Mutating a minibinder against a staphylococcal eL8-family protein

The surface this binder covers is mostly helical, with a patch of nonpolar side chains bordered by polar and charged ones. It belongs to a Staphylococcus protein containing a ribosomal protein eL8/eL30/eS12/Gadd45 domain. All structures and outcomes here are computed predictions, and none comes from an experiment.

Target sequence: MNQQQILNFLGLAMRAGKVKTGESVILAELKKHRLKLVLIASDASDNTKNNLINKCHSYQTPYRIISHRDDLGDALGKSARVNIGITDQGFAKKLMSMIDE

Starting minibinder, 89 residues: SKEERQAEEIFNMIKDLPVDDLKAVLAFFEEILEAAESELSEEAAREFEEQVSRHYAPLFRSARNNPEARRELKKLIERVERLIREKEA

Folding the sequences together gives this model.
Amino acid sequence: MNQQQILNFLGLAMRAGKVKTGESVILAELKKHRLKLVLIASDASDNTKNNLINKCHSYQTPYRIISHRDDLGDALGKSARVNIGITDQGFAKKLMSMIDE
Amino acid sequence: SKEERQAEEIFNMIKDLPVDDLKAVLAFFEEILEAAESELSEEAAREFEEQVSRHYAPLFRSARNNPEARRELKKLIERVERLIREKEA
């Protein structure tokens, strides 16, 4: 699946109210096991990526590294985003399928 | 057509979602169609475009300005409604 289609679908998830973003929000939602998938921008610093990956492991939450921060932000109608949380299993499963294809 | 291709791509992305997720997506497309069929001022239309994101502002603009695009959005909505009914049967 090409990245444009993935970003378009992420925008639908946002409009459906199934997306969280912001480092403190993502961490809080991870601790409550409310995130079904975490997306991490490929251009995030190594420290940022490793910290997020470690948190995802700690809370048994799948993650994927995709795209760039500006493209992720644009998909949500927001400024640049390095982390995005998906709160819905249906959207999360479809996103992972599209990314892994 | 471009509009037909776009509608088909959208449907293929969403068709396997659970019913509750499909209903949320349907509500969004209905919002776009309603705004496109409204006689919004240019200022109100621009505000709506900011709401729906960069990826879906073109769908709104096309549906607002192009009868074929509006028809394809209506067809997409009907197709999603039918899918929901089938999944609930």

At the start, binder Met13, Leu17, Val25, Phe28 and Phe29 cover the target's Phe9, Leu12 and Phe91, while binder Tyr56 hydrogen-bonds to the backbone of target Asn8. Binder Glu31 and Arg54 form salt bridges with target Arg15 and Asp74, respectively. Each design mutates the current lead, meaning the best binder so far, and is compared with it.

Should p.Glu9Asp and p.Leu17Ile be made, recognition of the target is predicted to deteriorate. In binder helix 1, the shorter Asp9 loses a faint contact with target Gln5. In the following loop, Ile17 keeps target Phe9 and Phe91 but trades Gly90 for Lys94, which also gains a salt bridge to binder Asp16. Either mutation could be responsible, and neither is kept.

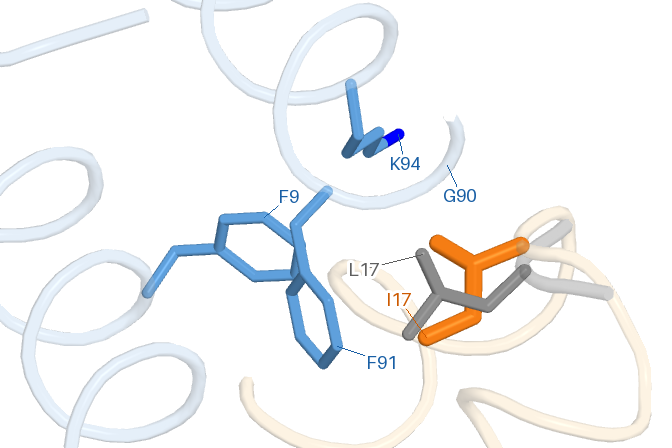
Close-up of p.Leu17Ile, with the old side chain gray, the new one orange, and target Phe9, Gly90, Phe91 and Lys94 blue. Only one of the repeated predictions is pictured each time, with dashes for its possible hydrogen bonds; the text follows the consensus of the predictions, so the two can differ.

The p.Glu9Pro and p.Asp21Ser variant is expected to bind less strongly. In binder helix 2, Ser21 replaces a like-charge approach to target Asp88 with a hydrogen bond, which looks helpful. Binder Pro9, however, loses touch with target Gln5 and lacks the backbone NH that a helix needs, so it may outweigh that gain. Both are dropped.

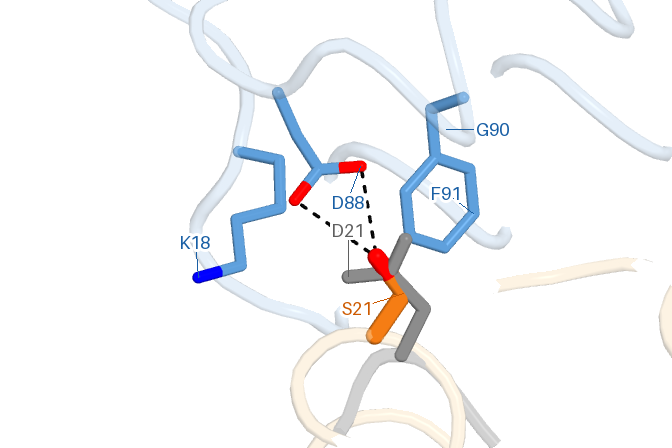
The p.Asp21Ser mutation with target Lys18, Asp88, Gly90 and Phe91.

For p.Asp21Thr, p.Arg54Gly and p.Tyr56Phe, the model gives impaired binding. The complex cannot be placed reliably, so only the old contacts offer clues. Glycine in the loop cannot reproduce the salt bridge to target Asp74, and phenylalanine in helix 4 has no hydroxyl to offer the backbone of target Asn8. These losses may exceed any relief from removing the charge beside target Asp88.

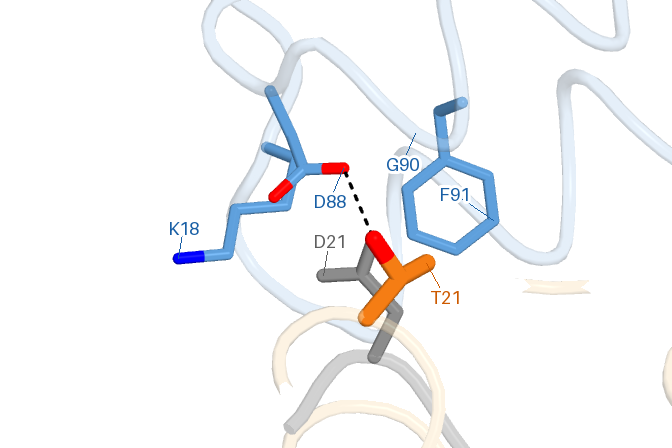
The p.Asp21Thr mutation with target Lys18, Asp88, Gly90 and Phe91.

Against this target, p.Met13Tyr is computed to be unfavorable. In helix 1, binder Met13 rests against target Gln5, Phe9 and Met98. A rigid, bulky ring may fit poorly where a flexible chain lay, although the variant yields no dependable structure to confirm this. The starting design remains the current lead.

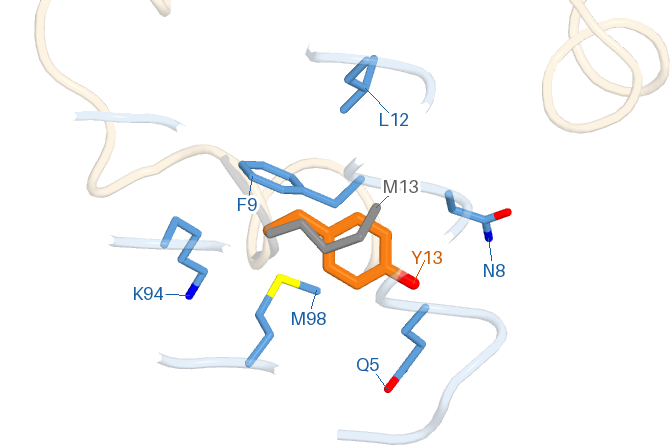
The p.Met13Tyr mutation with target Gln5, Phe9 and Met98.

With p.Met13Leu and p.Asp21Asn on the binder, predicted affinity roughly matches the current lead. Binder Asn21 hydrogen-bonds to target Asp88, but Leu13 leaves target Gln5, Phe9 and Met98 for Met1. Elsewhere, binder Asp16 pairs with target Lys94 and binder Leu17 loses target Phe91. Gains and losses may cancel, and the pair is not adopted.

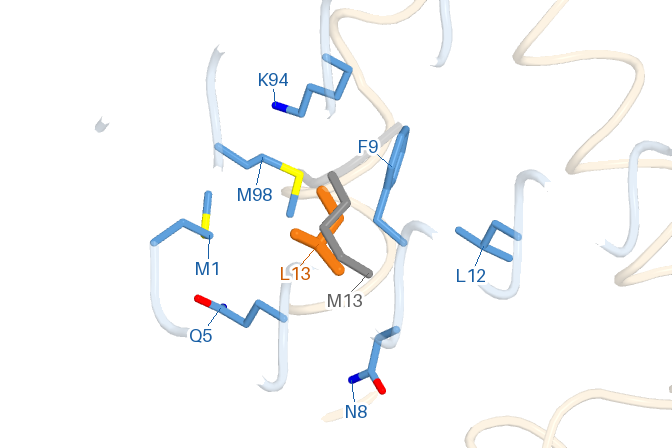
The p.Met13Leu mutation with target Met1, Gln5, Phe9 and Met98.

Should p.Ala24Gly be made, modelled recognition deteriorates. The methyl group of binder Ala24, in helix 2, sits against target Ala16, which glycine hardly reaches. Binder Met13 also loses target Met98. Glycine probably costs both packing and helix stability, so the alanine stays.

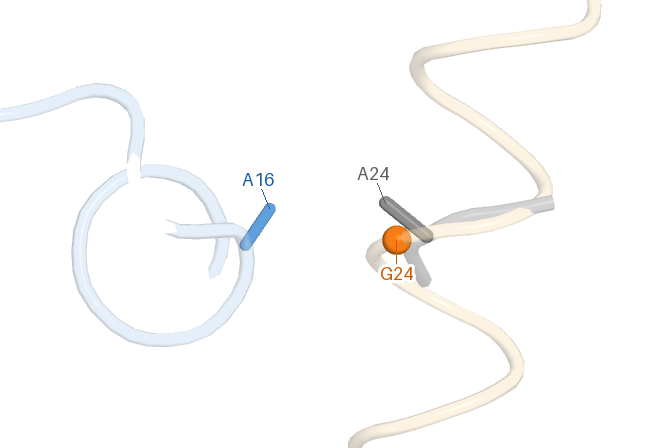
The p.Ala24Gly mutation with target Ala16.

The p.Val52Leu, p.His55Phe and p.Ser62Ala variant is predicted to bind more strongly. In helix 4, binder His55 hydrogen-bonds to target Gln4 and Asn8 and contacts Ala75, whereas Phe55 simply lies against target Asn8. Binder Leu52, in the preceding loop, grazes target Arg15 as valine does, and now Gly77 too. Binder position 62 has no lasting contact either way, though alanine may steady its helix. The contacts do not clearly explain the gain, and all three mutations enter the current lead.

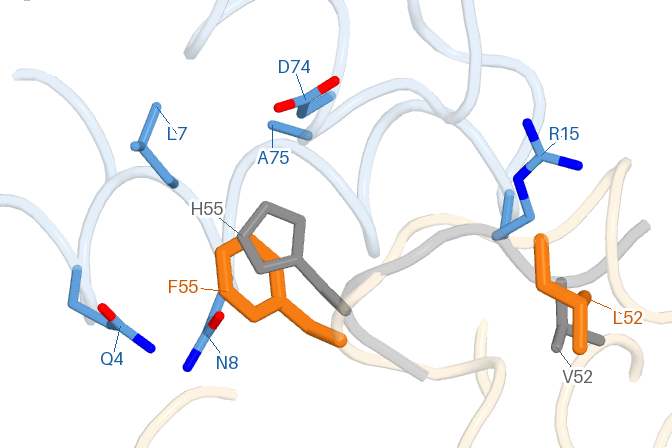
The p.His55Phe and p.Val52Leu mutations with target Gln4, Asn8, Arg15 and Ala75.

For p.Met13Leu, p.Asp21Asn and p.Tyr56Asn, the model reports impaired binding. Binder Leu13 holds target Phe9 and Met98 but not Asn8, and Asn21 again bonds to target Asp88. Binder Asn56 loses the hydrogen bond to target Asn8 and scarcely reaches Gly11 and Leu12. New contacts from binder Ser53 and Arg54 to target Leu76 and Asp74 do not rescue the design. Since the first two mutations were about neutral together earlier, suspicion falls on losing the tyrosine.

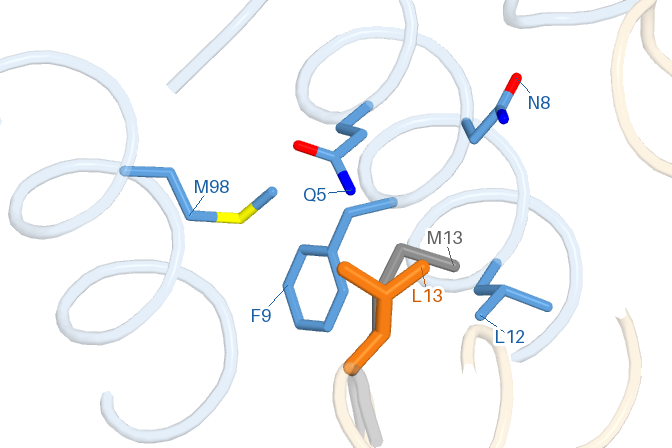
The p.Met13Leu mutation with target Asn8, Phe9 and Met98.

The combination of p.Glu9Ala, p.Ile14Pro and p.Arg54Lys is computed to be strongly unfavorable. In the current lead, binder Glu9 hydrogen-bonds to target Gln5, Ile14 brushes target Phe9 and Leu12, and Arg54 pairs with target Asp71 and Asp74. No trustworthy arrangement emerges for the variant, which is discarded. Proline disrupting helix 1 is a plausible cause, but it is not tested alone.

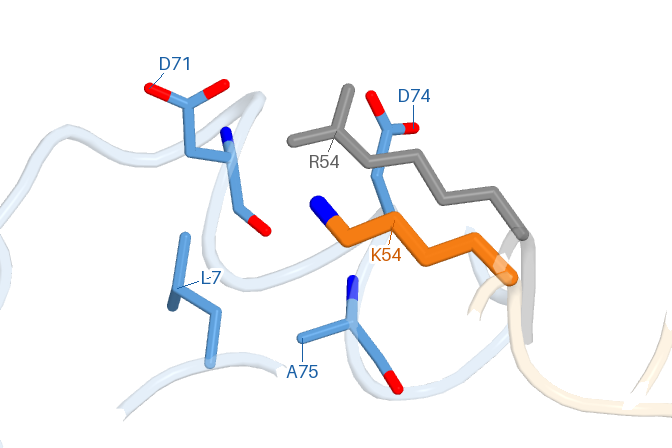
The p.Arg54Lys mutation, overlaid on the earlier design's pose, with target Asp71 and Asp74.

With p.Asp21Asn and p.Gln51Glu on the binder, predicted affinity increases. Binder Asn21 keeps aspartate's shape without its charge, hydrogen-bonding to target Asp88 and resting on Gly90 and Phe91. In helix 3, binder Glu51 only skims target Arg15, like the glutamine before it, though its charge may add attraction. Binder Asp16 and Leu17 now engage target Lys94, while Leu17 releases target Phe91. Relief of repulsion probably contributes, and both mutations are carried forward.

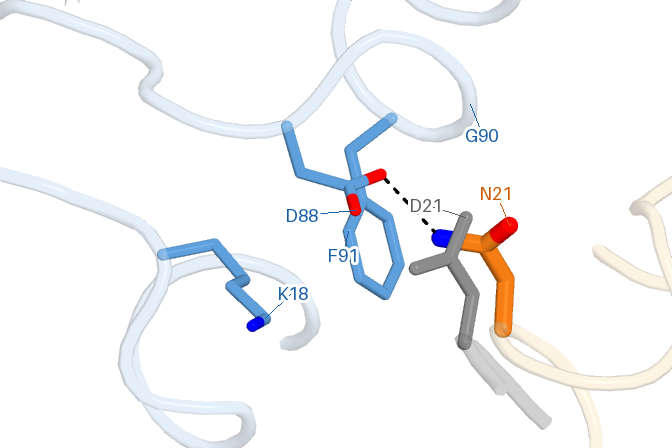
The p.Asp21Asn mutation with target Asp88, Gly90 and Phe91.

Should p.Asp16Asn, p.Arg54Ala and p.Tyr56Asp be made, recognition is expected to deteriorate sharply. The salt bridges to target Lys94 and Asp74 vanish, and binder Asp56 retains only a slight touch on target Asn8. The binder appears to shift: its Ala54 meets target Met14, Arg15 and Leu76, and its Glu51 and Phe55 gain contacts, while its Met13 and Phe29 lose packing. A carboxylate is probably a poor substitute for a ring over target Gly11 and Leu12. None is kept.

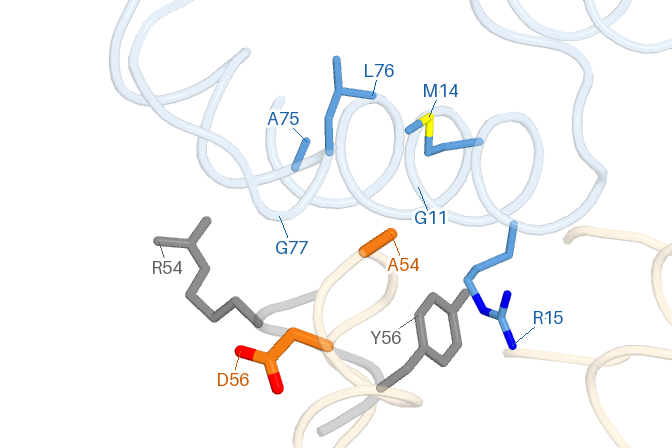
The p.Arg54Ala and p.Tyr56Asp mutations, with the old binder overlaid on the new pose, beside target Gly11, Met14, Arg15 and Leu76.

The p.Arg54Leu variant is predicted to bind about as strongly as the current lead. Binder Leu54 gives up the salt bridge to target Asp74 but keeps the packing and the backbone-to-backbone hydrogen bond there. This suggests that the charge adds little, as is common for exposed ion pairs. Arginine stays.

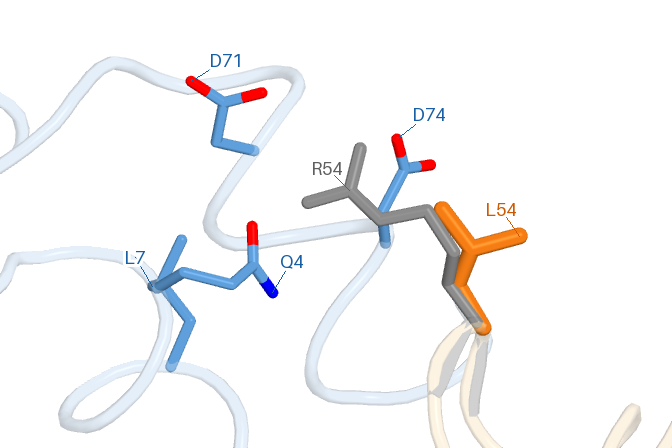
The p.Arg54Leu mutation with target Gln4, Leu7, Asp71 and Asp74.

For p.Ala35Lys, the model gives improved binding. Neither residue at this helix 2 position touches the target consistently, so the contacts offer no explanation. An effect on the binder's own fold or overall charge is possible. The lysine joins the current lead.

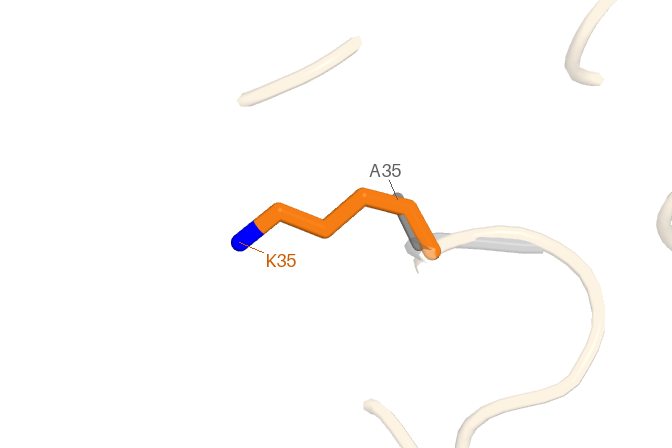
The p.Ala35Lys mutation, with no target residue near enough to draw.

Together, p.Ile32Leu and p.Glu50Ser are computed to be favorable. Binder position 32, in helix 2, remains without a stable target contact, while Ser50 in helix 3 now just reaches target Gly77. Binder Arg54 gains its backbone hydrogen bond to target Asp74, a contact that comes and goes between models. The pair may help settle the loop, and both are retained.

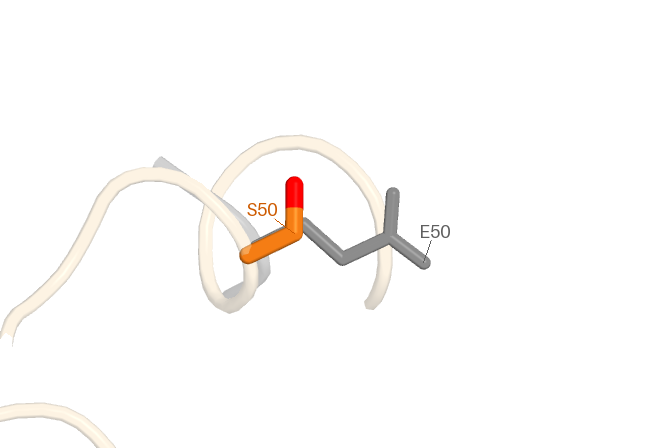
The p.Glu50Ser mutation, with no target residue near enough to draw.

With p.Asp16Glu on the binder, modelled affinity is about level with the current lead. The longer loop residue preserves the salt bridge to target Lys94 but no longer packs against it. Either acid seems to serve, and aspartate remains.

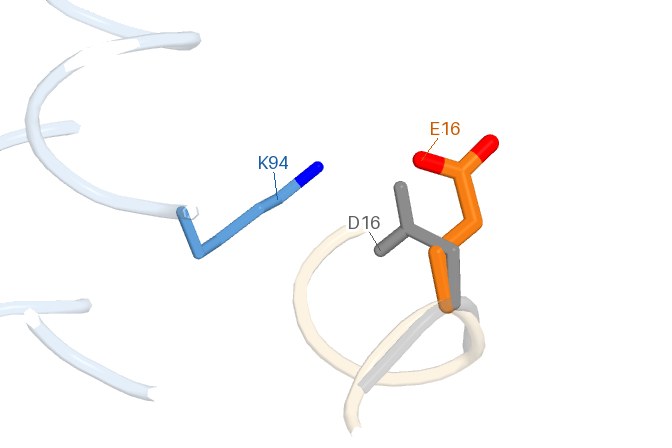
The p.Asp16Glu mutation with target Lys94.

Should p.Met13Leu be made alone, recognition is predicted to continue essentially unaltered. Binder Leu13 contacts target Gln5 in place of Asn8, Phe9 and Met98, and binder Tyr56 loses its packing against target Asn8. The contacts suggest a cost that does not appear, so the position seems to tolerate leucine. Methionine is kept.

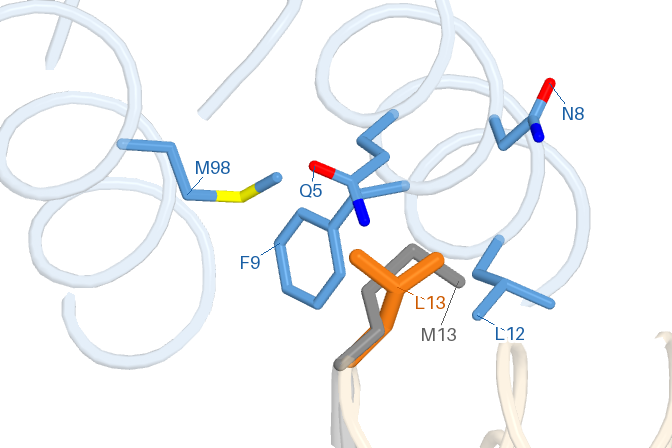
The p.Met13Leu mutation with target Gln5, Asn8, Phe9 and Met98.

The p.Asp16Gly, p.Ser53Leu and p.Phe55Tyr variant is expected to bind less strongly. Binder Gly16 abandons target Lys94, loop residue Leu53 moves from target Ala75 to Gly11 and Leu76, and Tyr55 stays on target Asn8. Binder Phe29 loses target Leu12, Tyr56 loses target Gly11, and Arg54 loses its backbone hydrogen bond. The larger leucine may crowd its neighbors, though the missing acid could matter too. The current lead stands.

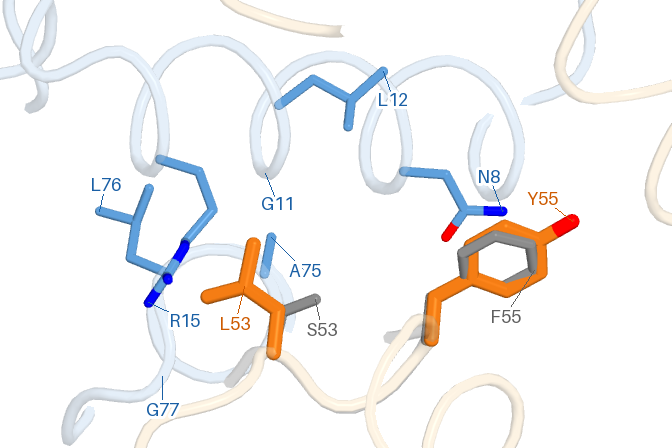
The p.Ser53Leu and p.Phe55Tyr mutations with target Asn8, Gly11, Ala75 and Leu76.

For p.Met13Leu with p.Tyr56Asn, the model reports severely impaired binding. Binder Leu13 touches target Met1 and Met98, while Asn56 forfeits the bond to target Asn8 and only grazes Gly11, Leu12 and Arg15. Binder Asp16 and Val25 lose target Lys94 and Leu12, respectively, although Leu17 regains target Phe91. Because p.Met13Leu alone is about neutral in this same lead, removing the tyrosine is the likely cause. Neither is adopted.

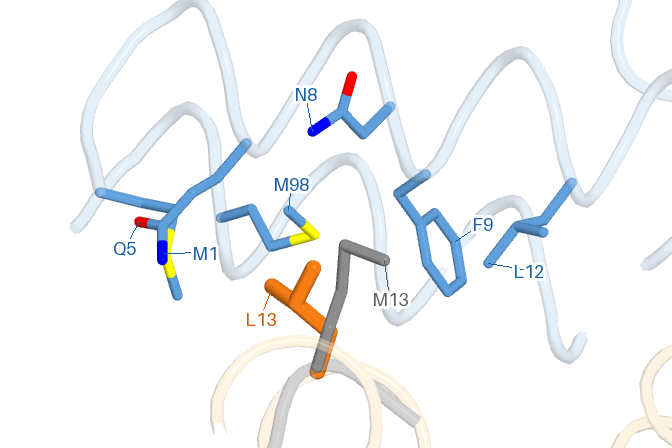
The p.Met13Leu mutation with target Met1, Asn8, Phe9 and Met98.

The best design carries p.Asp21Asn, p.Ile32Leu, p.Ala35Lys, p.Glu50Ser, p.Gln51Glu, p.Val52Leu, p.His55Phe and p.Ser62Ala. It is predicted to be far better than the start, with a confidently modelled interface.

Final sequence: SKEERQAEEIFNMIKDLPVDNLKAVLAFFEELLEKAESELSEEAAREFESELSRFYAPLFRAARNNPEARRELKKLIERVERLIREKEA

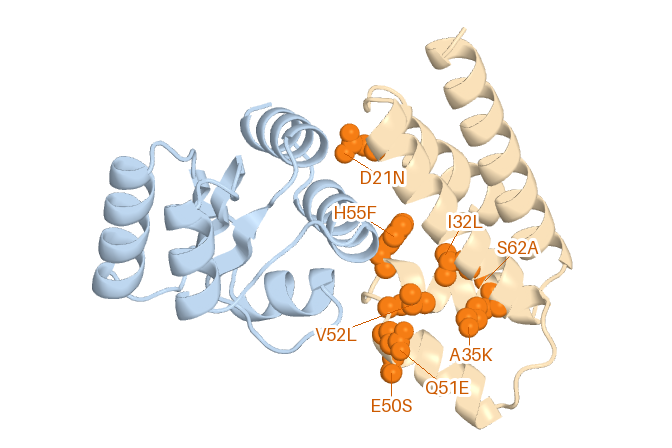
The whole final complex, with the target pale blue, the binder pale orange, and side chains that differ from the start as orange spheres.

The predictions favor a binder that covers target Phe9, Leu12 and Phe91 with nonpolar side chains, here Met13, Leu17, Val25, Phe28 and Phe29. Binder position 13 accepts methionine or leucine better than tyrosine, and position 24 prefers alanine to glycine. Binder Tyr56 appears central, laying its ring over target Gly11 and Leu12 while bonding to the backbone of Asn8. Every design that replaces it fares worse, though each also carries other mutations.

Around this core, the favored designs place neutral Asn21 beside target Asp88, Phe55 on target Asn8, and acids at binder positions 16 and 31 opposite target Lys94 and Arg15. At binder position 54, arginine and leucine do about equally well, both keeping packing and a backbone bond with target Asp74. Positions away from the interface, such as binder 35, can also help. The predictions argue against small polar or acidic residues at binder position 56 and, more tentatively, against proline in helix 1 and extra bulk at binder position 53.